Mutating a minibinder against a bacterial flavodoxin-like protein

The target is a bacterial flavodoxin-like domain-containing protein, with this sequence: MDRKTFMISLCSAMALGCLRAQSAPSAPAKKALIVYFSWSGNTRGIAKKIKSITGADIAELELEKPYSRNYNTCLDEALSDQKKRARPKLKNSFENLGDYGSILLGYPNWWASIPMPIATFLESYDFKGKAIIPFCSHGGGRLGQSVSAIAKLCPGSPIKTPLSVHYSGGRSLAKDLDEWLTKNGLK

The starting minibinder has this sequence: ELDNFDVKKFKKKHKPKDYKSFKKAIKELKKAGFIIDEKTFKRLYDYFLRTGGEFKFPIPFFD

Predicted complex (target, then binder):
Amino acid sequence: MDRKTFMISLCSAMALGCLRAQSAPSAPAKKALIVYFSWSGNTRGIAKKIKSITGADIAELELEKPYSRNYNTCLDEALSDQKKRARPKLKNSFENLGDYGSILLGYPNWWASIPMPIATFLESYDFKGKAIIPFCSHGGGRLGQSVSAIAKLCPGSPIKTPLSVHYSGGRSLAKDLDEWLTKNGLK
Amino acid sequence: ELDNFDVKKFKKKHKPKDYKSFKKAIKELKKAGFIIDEKTFKRLYDYFLRTGGEFKFPIPFFD
């Protein structure tokens, strides 16, 4: 085998190797699921807008024992749950989370973090390898420590760029959601 | 965002006992980037009053 034939063979093998590397299988895109908890309806309104934009599947977390509809009572119940590290029981059962590669996780800012119903959801299933994409409704506290709380409960899940929304987001919500969803590869 | 806000330092500095000291604490929260509109201010002040003048951090929830 002469040097010219050997060099041509090596170039062909390198070109085939590059083509194989360029054509290496990419993981098929999995669906996204919107999961949210809402008390006043602000988070629910945002979640419904995300669904209208993305067509993603959507589920509201429902408690076996709902929080009080009175603001001050709910405030105290939420603080007690957070201090006790309570895991309020959910009515929901999610049997097909394997179909989803991304969880759009929606919640209000409760006492500078996630509401405990969100903690129940995150502890009830295995999220390893699934992207968690937070969106948070707030009356002034923005994200607080909610993203770090999610990260602690979901080791092995990438936590993607979160969105904070003042109340239900007003007239700019659609634009803000478009930018945020694009940044996270969801549109 | 506000996840780097030093809660311990804020609580050590601000022990409000009356409306004047409560307003000072709120002013510092606004400077730190919290959005405290009239609705939120009323909710925070109502909580301050009913807890015996204790200002609790983190800020009460808003959904």
């Amino acid at each position: 085998m002469d040097r010219k034939t050997f060099m041509i063979s090596l170039c062909s093998a390198m070109a085939l190797g590059c083509l194989r590397a360029q054509s290496a299988p990419s993981a098929p895109a999995k669906k996204a699921l919107i999961v949210y908890f809402s008390w006043s309806g602000n988070t629910r309104g945002i979640a419904k807008k995300i669904k209208s934009i993305t067509g993603a599947d959507i589920a509201e977390l429902e408690l076996e024992k709902p929080y009080s509809r009175n603001y001050n009572t709910c405030l105290d119940e939420a603080l007690s749950d957070q201090k006790k590290r309570a895991r309020p029981k959910l009515k929901n059962s999610f049997e097909n989370l394997g179909d989803y590669g991304s969880i759009l996780l929606g919640y209000p800012n409760w006492w500078a973090s996630i509401p405990m119903p969100i903690a129940t959801f995150l502890e009830s299933y295995d999220f390893k390898g699934k992207a968690i994409i937070p969106f948070c409704s707030h009356g002034g506290g923005r994200l607080g420590q909610s993203v770090s709380a999610i990260a602690k409960l979901c080791p092995g899940s990438p936590i993607k760029t979160p969105l904070s929304v003042h109340y239900s987001g007003g007239r700019s919500l659609a634009k803000d959601l478009d930018e945020w969803l694009t940044k996270n590869g969801l549109k | 965002e506000l996840d780097n806000f030093d809660v311990k330092k804020f609580k050590k500095k601000h022990k409000p006992k009356d409306y004047k000291s409560f307003k000072k604490a709120i002013k510092e929260l606004k400077k730190a980037g919290f959005i405290i509109d009239e609705k939120t201010f009323k909710r925070l002040y109502d909580y301050f009053l009913r807890t015996g003048g204790e200002f609790k951090f983190p800020i009460p929830f808003f959904d």

All structures and outcomes here come from computational predictions of the binding interface, not from measurements.

The first candidate combined E54K and F62I in the binder's C-terminal loop. Glu54 had no lasting contact with the target, while Phe62 lay against target His138 and Gly139. The pair came out ahead in the prediction and became the current lead. Lys54 stayed clear of the target, but Ile62 settled among target Trp39, Tyr71, Cys74, Leu75 and Trp110, its backbone hydrogen-bonding to Tyr71. Binder Phe61 shifted toward target Gly139 and gained a backbone bond with Trp111. The rearrangement may have helped, though neither mutation was tested alone.

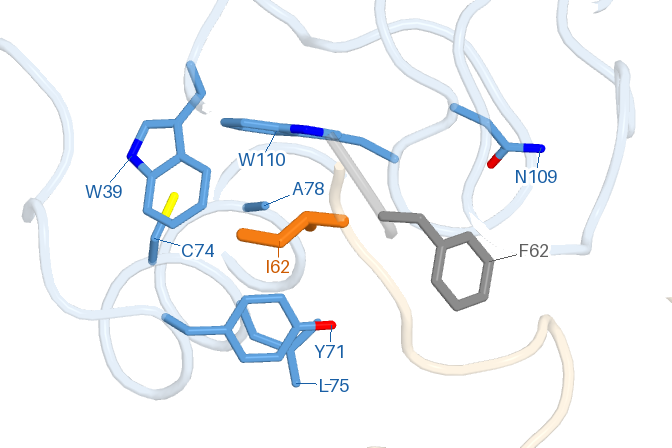
F62I near target Trp39, Tyr71, Leu75 and Trp110, with the old side chain gray, the new one orange and target residues blue. The close-ups each come from a single predicted structure, whose polar contacts are dashed; the description keeps to bonds found in a majority of the models.

Next came R50V with P60V. Binder Arg50, on the third helix, touched target Asn72 and formed a salt bridge with Asp76, and Pro60 rested on target Trp111. Predicted binding was far weaker than for the current lead. The model could not place the binder reliably. Valine can neither pair with a carboxylate nor constrain a loop as proline does, so either mutation could have been responsible.

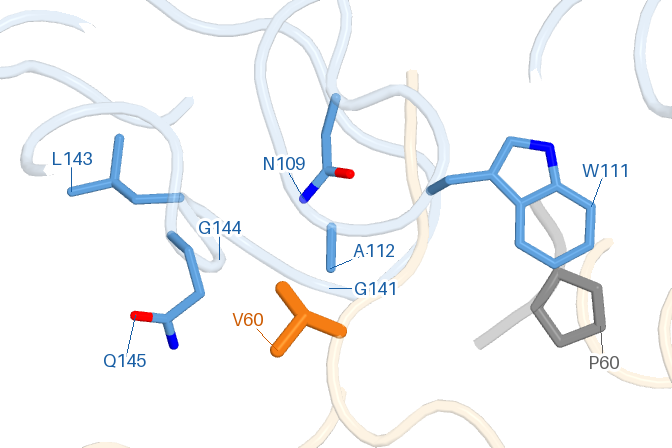
P60V, overlaid on the earlier pose, near target Trp111 and Ala112.

F34Y and F61Y each added a hydroxyl to a loop phenylalanine. Binder Phe34 grazed target Gly140 and Gly141, while Phe61 touched Gly139 and bonded through its backbone to Trp111. The calculation disfavored this candidate. Tyr34 leaned on Gly141, and Tyr61 hydrogen-bonded to target Asn42 and Ser137. However, binder Tyr47 lost target Leu75 and Trp111, and the Arg50 salt bridge broke. The new bonds may not have repaid those losses.

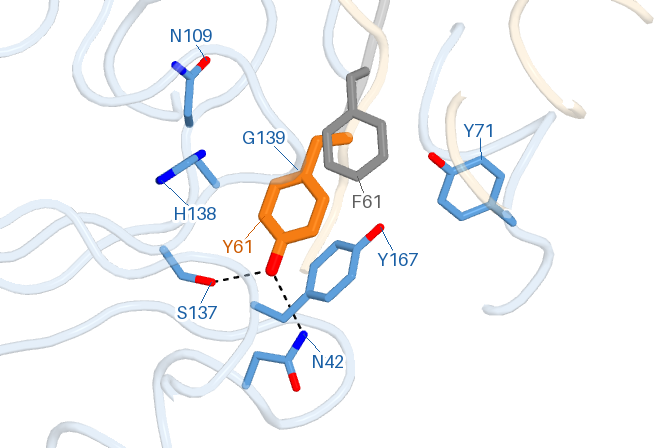
F61Y near target Asn42, Ser137, His138 and Tyr167.

F34I changed only the binder ring that skimmed target Gly140 and Gly141. By the model, it was far less likely to bind. Ile34 touched Gly140, but the pose shifted, separating binder Glu1 from target Leu143 and binder Pro60 from Trp111. Despite its light contact, phenylalanine may help position the binder.

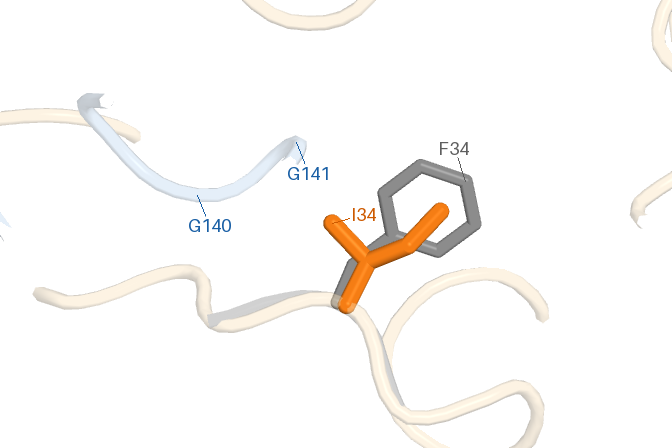
F34I beside target Gly140 and Gly141.

Another candidate paired T40P with P60H. Binder Thr40, in the third helix, hydrogen-bonded to target Tyr167 and the backbone of Gly139, and Pro60 sat against Trp111. This pair fell far behind in the prediction, with no dependable placement on the target. Proline lacks threonine's hydroxyl and can distort a helix, while histidine may have loosened the loop. Their effects could not be separated.

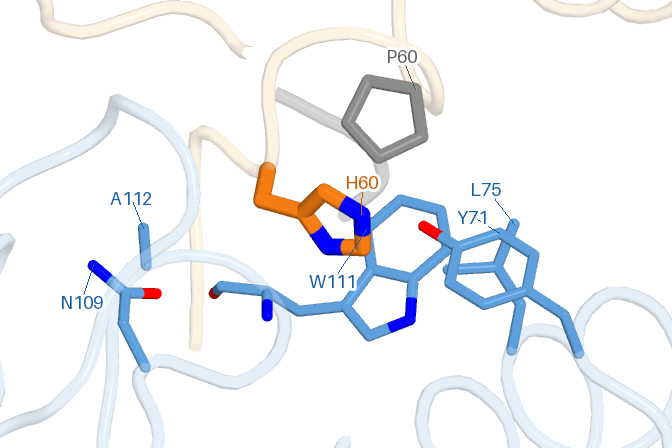
P60H, overlaid on the earlier pose, near target Leu75 and Trp111.

P60W put a large aromatic where the binder's proline met target Trp111. The mutation was predicted to diminish binding. Trp60 bonded to the Trp111 backbone and spread across Ala112, Gly140 and Gly141, but binder Lys56 and Pro58 lost touch with Trp111. Since valine and histidine had also appeared in disfavored candidates, proline's hold on the loop's shape may matter more than added surface.

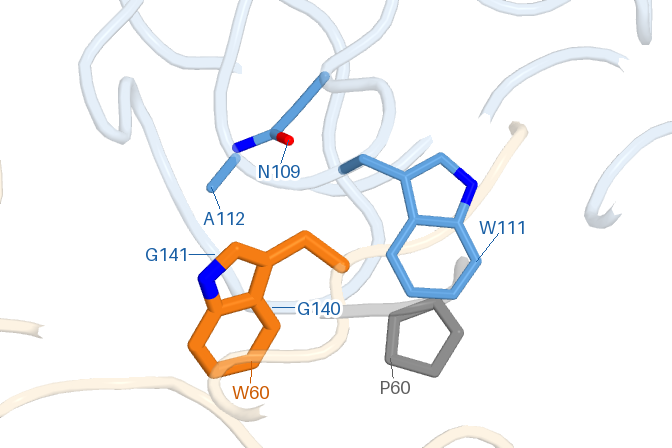
P60W near target Trp111, Ala112 and Gly141, with the old binder overlaid on the new pose.

R43I replaced a binder arginine in the third helix that lay against target Tyr71. Predicted binding dropped sharply. Ile43 still touched Tyr71, while binder Glu1 lost target Arg142 and Leu143. Contact alone seemed insufficient, perhaps because arginine's long, positively charged side chain suits the aromatic ring especially well.

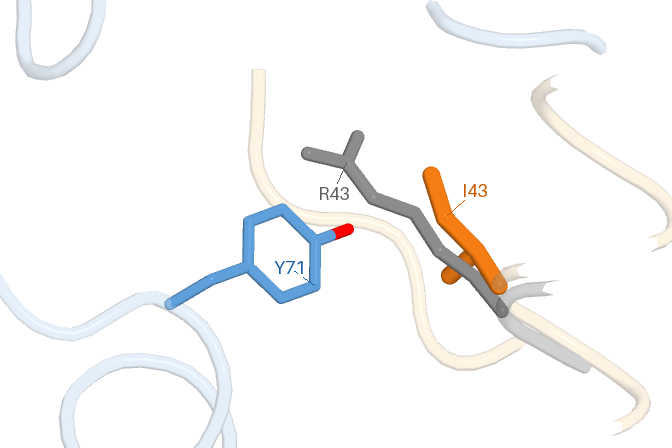
R43I beside target Tyr71.

I62E introduced a charge at the binder residue nestled among target Trp39, Tyr71, Cys74, Leu75 and Trp110. The prediction was essentially unchanged, and the current lead stayed. Glu62 gave up those contacts for a backbone bond with target Asn109, while binder Leu2 and Phe34 drew against Gly141. The tail apparently had more than one workable arrangement, which cautioned against crediting the first gain to hydrophobic burial alone.

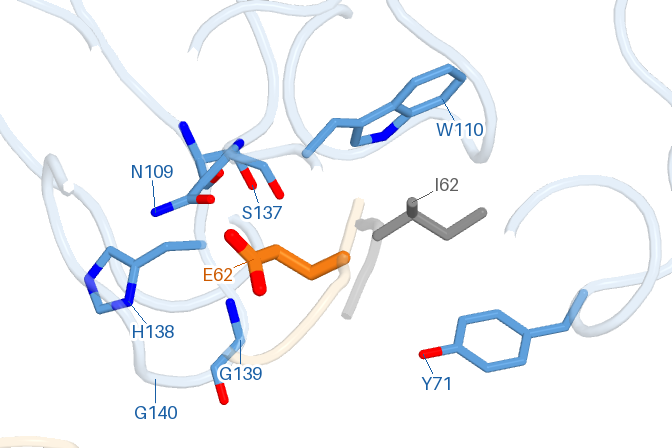
I62E near target Tyr71, Asn109 and Trp110.

D37T altered a binder loop residue that both touched and hydrogen-bonded to target Tyr167. This candidate came out behind in the prediction. Thr37 merely brushed target His166, and the Tyr167 bond was gone. Aspartate's carboxylate was probably the better partner for the tyrosine hydroxyl.

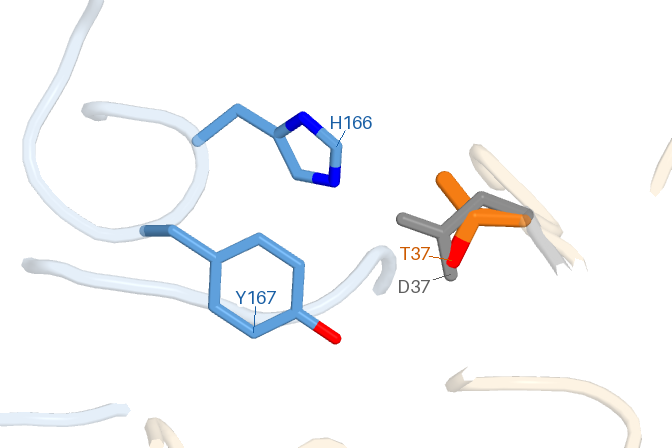
D37T near target His166 and Tyr167.

R43S put a small polar side chain in place of the binder arginine against target Tyr71. The calculation strongly disfavored it and yielded no trustworthy bound structure. Like isoleucine, serine lacks arginine's reach and charge, and either could have mattered.

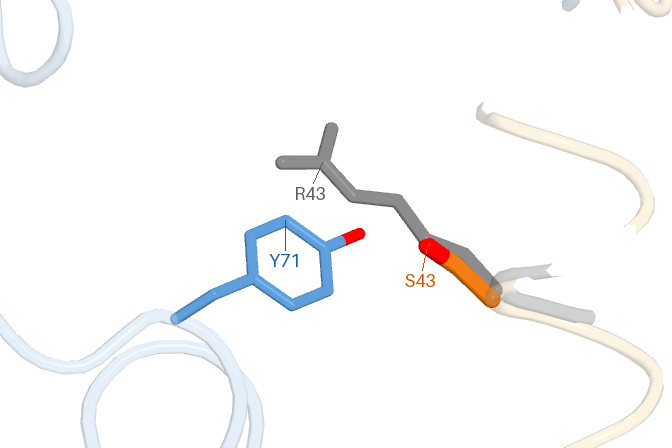
R43S, overlaid on the earlier pose, beside target Tyr71.

R43E reversed the charge of the same binder residue at target Tyr71. The model rated this candidate much less likely to bind, and its placement was again uncertain. With hydrophobic, polar and acidic replacements all faring badly, the position appeared to need a long, cationic side chain.

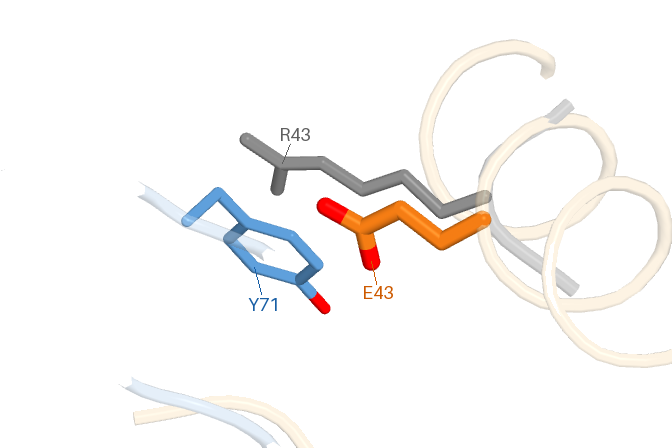
R43E, overlaid on the earlier pose, beside target Tyr71.

L2M and F34L changed binder residues that lightly touched the target's glycine-rich loop, Leu2 at Gly141 and Arg142, and Phe34 at Gly140 and Gly141. Together they were predicted to diminish binding greatly. Met2 held no contact, Leu34 still grazed the glycines, and binder Glu1 came away from target Arg142 and Leu143. As with F34I, losing the ring may have unsettled the N-terminus, although L2M could have contributed.

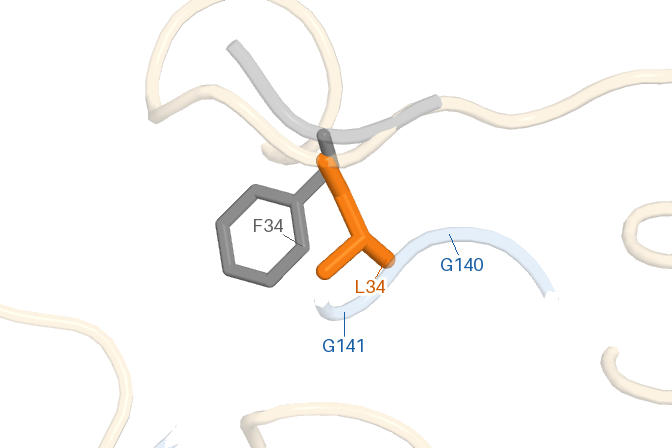
F34L beside target Gly140 and Gly141.

D3Q exchanged an N-terminal binder aspartate, which had no persistent target contact, for a longer, neutral residue. Predicted binding was stronger, and this candidate became the current lead, retaining E54K and F62I. Gln3 lay against target Leu143, with its backbone hydrogen-bonded to Gln145. Binder Glu1 gained backbone bonds with target Leu143 and Gly144, and Leu2 closed onto Gly141. Removing a charge beside the hydrophobic leucine plausibly let the N-terminus lie closer.

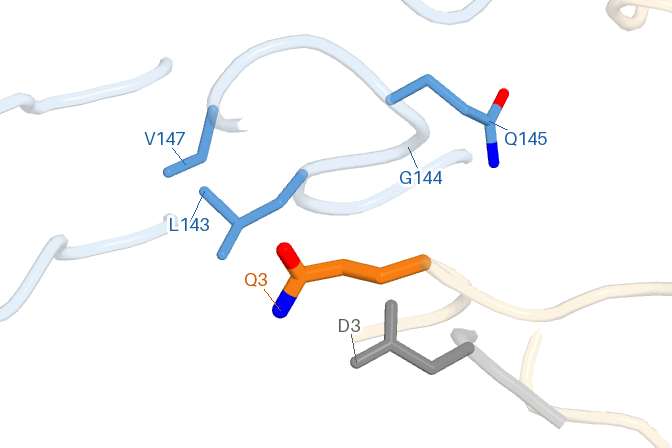
D3Q near target Leu143, Gly144 and Gln145, with the old binder overlaid on the new pose.

L2V was then combined with F57Q. Binder Leu2 now touched target Gly141 and Arg142 and made a backbone bond to Gln145, whereas Phe57 had no regular target contact. The pair landed far behind the current lead in the prediction. Gln57 reached target Trp111, but Val2 kept only Arg142, and binder Glu1 lost its bonds to Leu143, Gly144 and Ser164. Leucine's shape may help seat the N-terminus, though F57Q could share the blame.

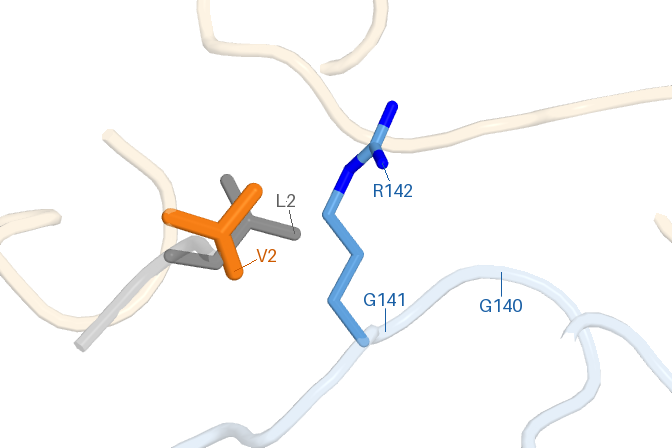
L2V near target Gly140, Gly141 and Arg142.

V7I and F61L came together in another candidate. Binder Val7, in the first helix, made no sustained target contact, and Phe61 lay along target Gly139, Gly140 and Gly141. The calculation favored the pair, making it the current lead. Ile7 remained off the interface, while Leu61 formed a backbone bond with target Trp111. Binder Asp63 lost a hydrogen bond to target Ser40 but gained a backbone bond with Asn109 and contact with Ser137 and His138. Leucine, smaller than phenylalanine or tyrosine, may have let the tail settle better, but its effect was not isolated.

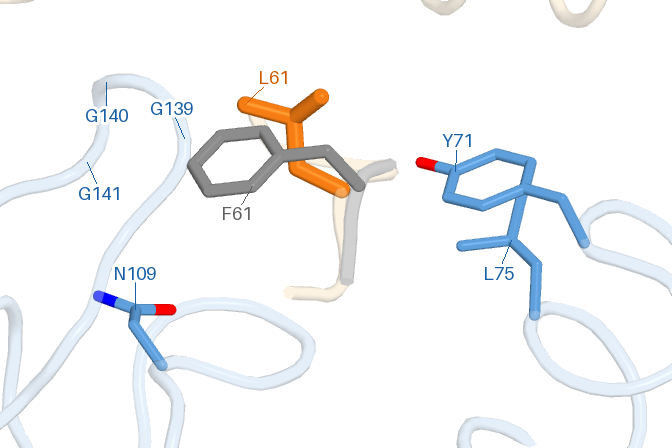
F61L near target Asn109, Gly139, Gly140 and Gly141.

That candidate was the best overall, carrying D3Q, V7I, E54K, F61L and F62I. It came out far ahead of the starting design in the prediction, with a confidently modelled interface and this sequence: ELQNFDIKKFKKKHKPKDYKSFKKAIKELKKAGFIIDEKTFKRLYDYFLRTGGKFKFPIPLID

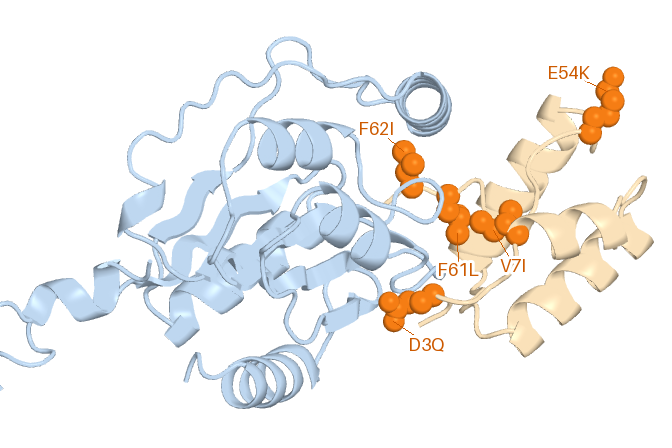
The final complex, with the target pale blue, the binder pale orange and side chains that differ from the start as orange spheres.

For this target, the predictions favor a binder whose third helix and neighboring loop keep specific polar side chains: arginine at 43 against target Tyr71, and aspartate at 37 bonded to Tyr167. On less direct evidence, they favor Thr40 at target Gly139 and Tyr167, Tyr47 over Leu75 and Trp111, and Arg50 paired with Asp76. Along the target's glycine-rich loop, they favor backbone bonds from binder Glu1 and Ile35, leucine at 2, neutral glutamine at 3 and phenylalanine at 34.

In the binder's tail, the predictions favor proline at 60 against target Trp111 and a compact leucine at 61, with Asp63 bonding to target Ser40, Asn42, Asn109 and Ser137. Position 62 holds isoleucine in a hydrophobic patch but tolerated glutamate. The calculations argue against shortening or reversing the charge of Arg43, making position 34 aliphatic, enlarging Pro60, and adding local contacts at the cost of those that hold the rest of the binder in place.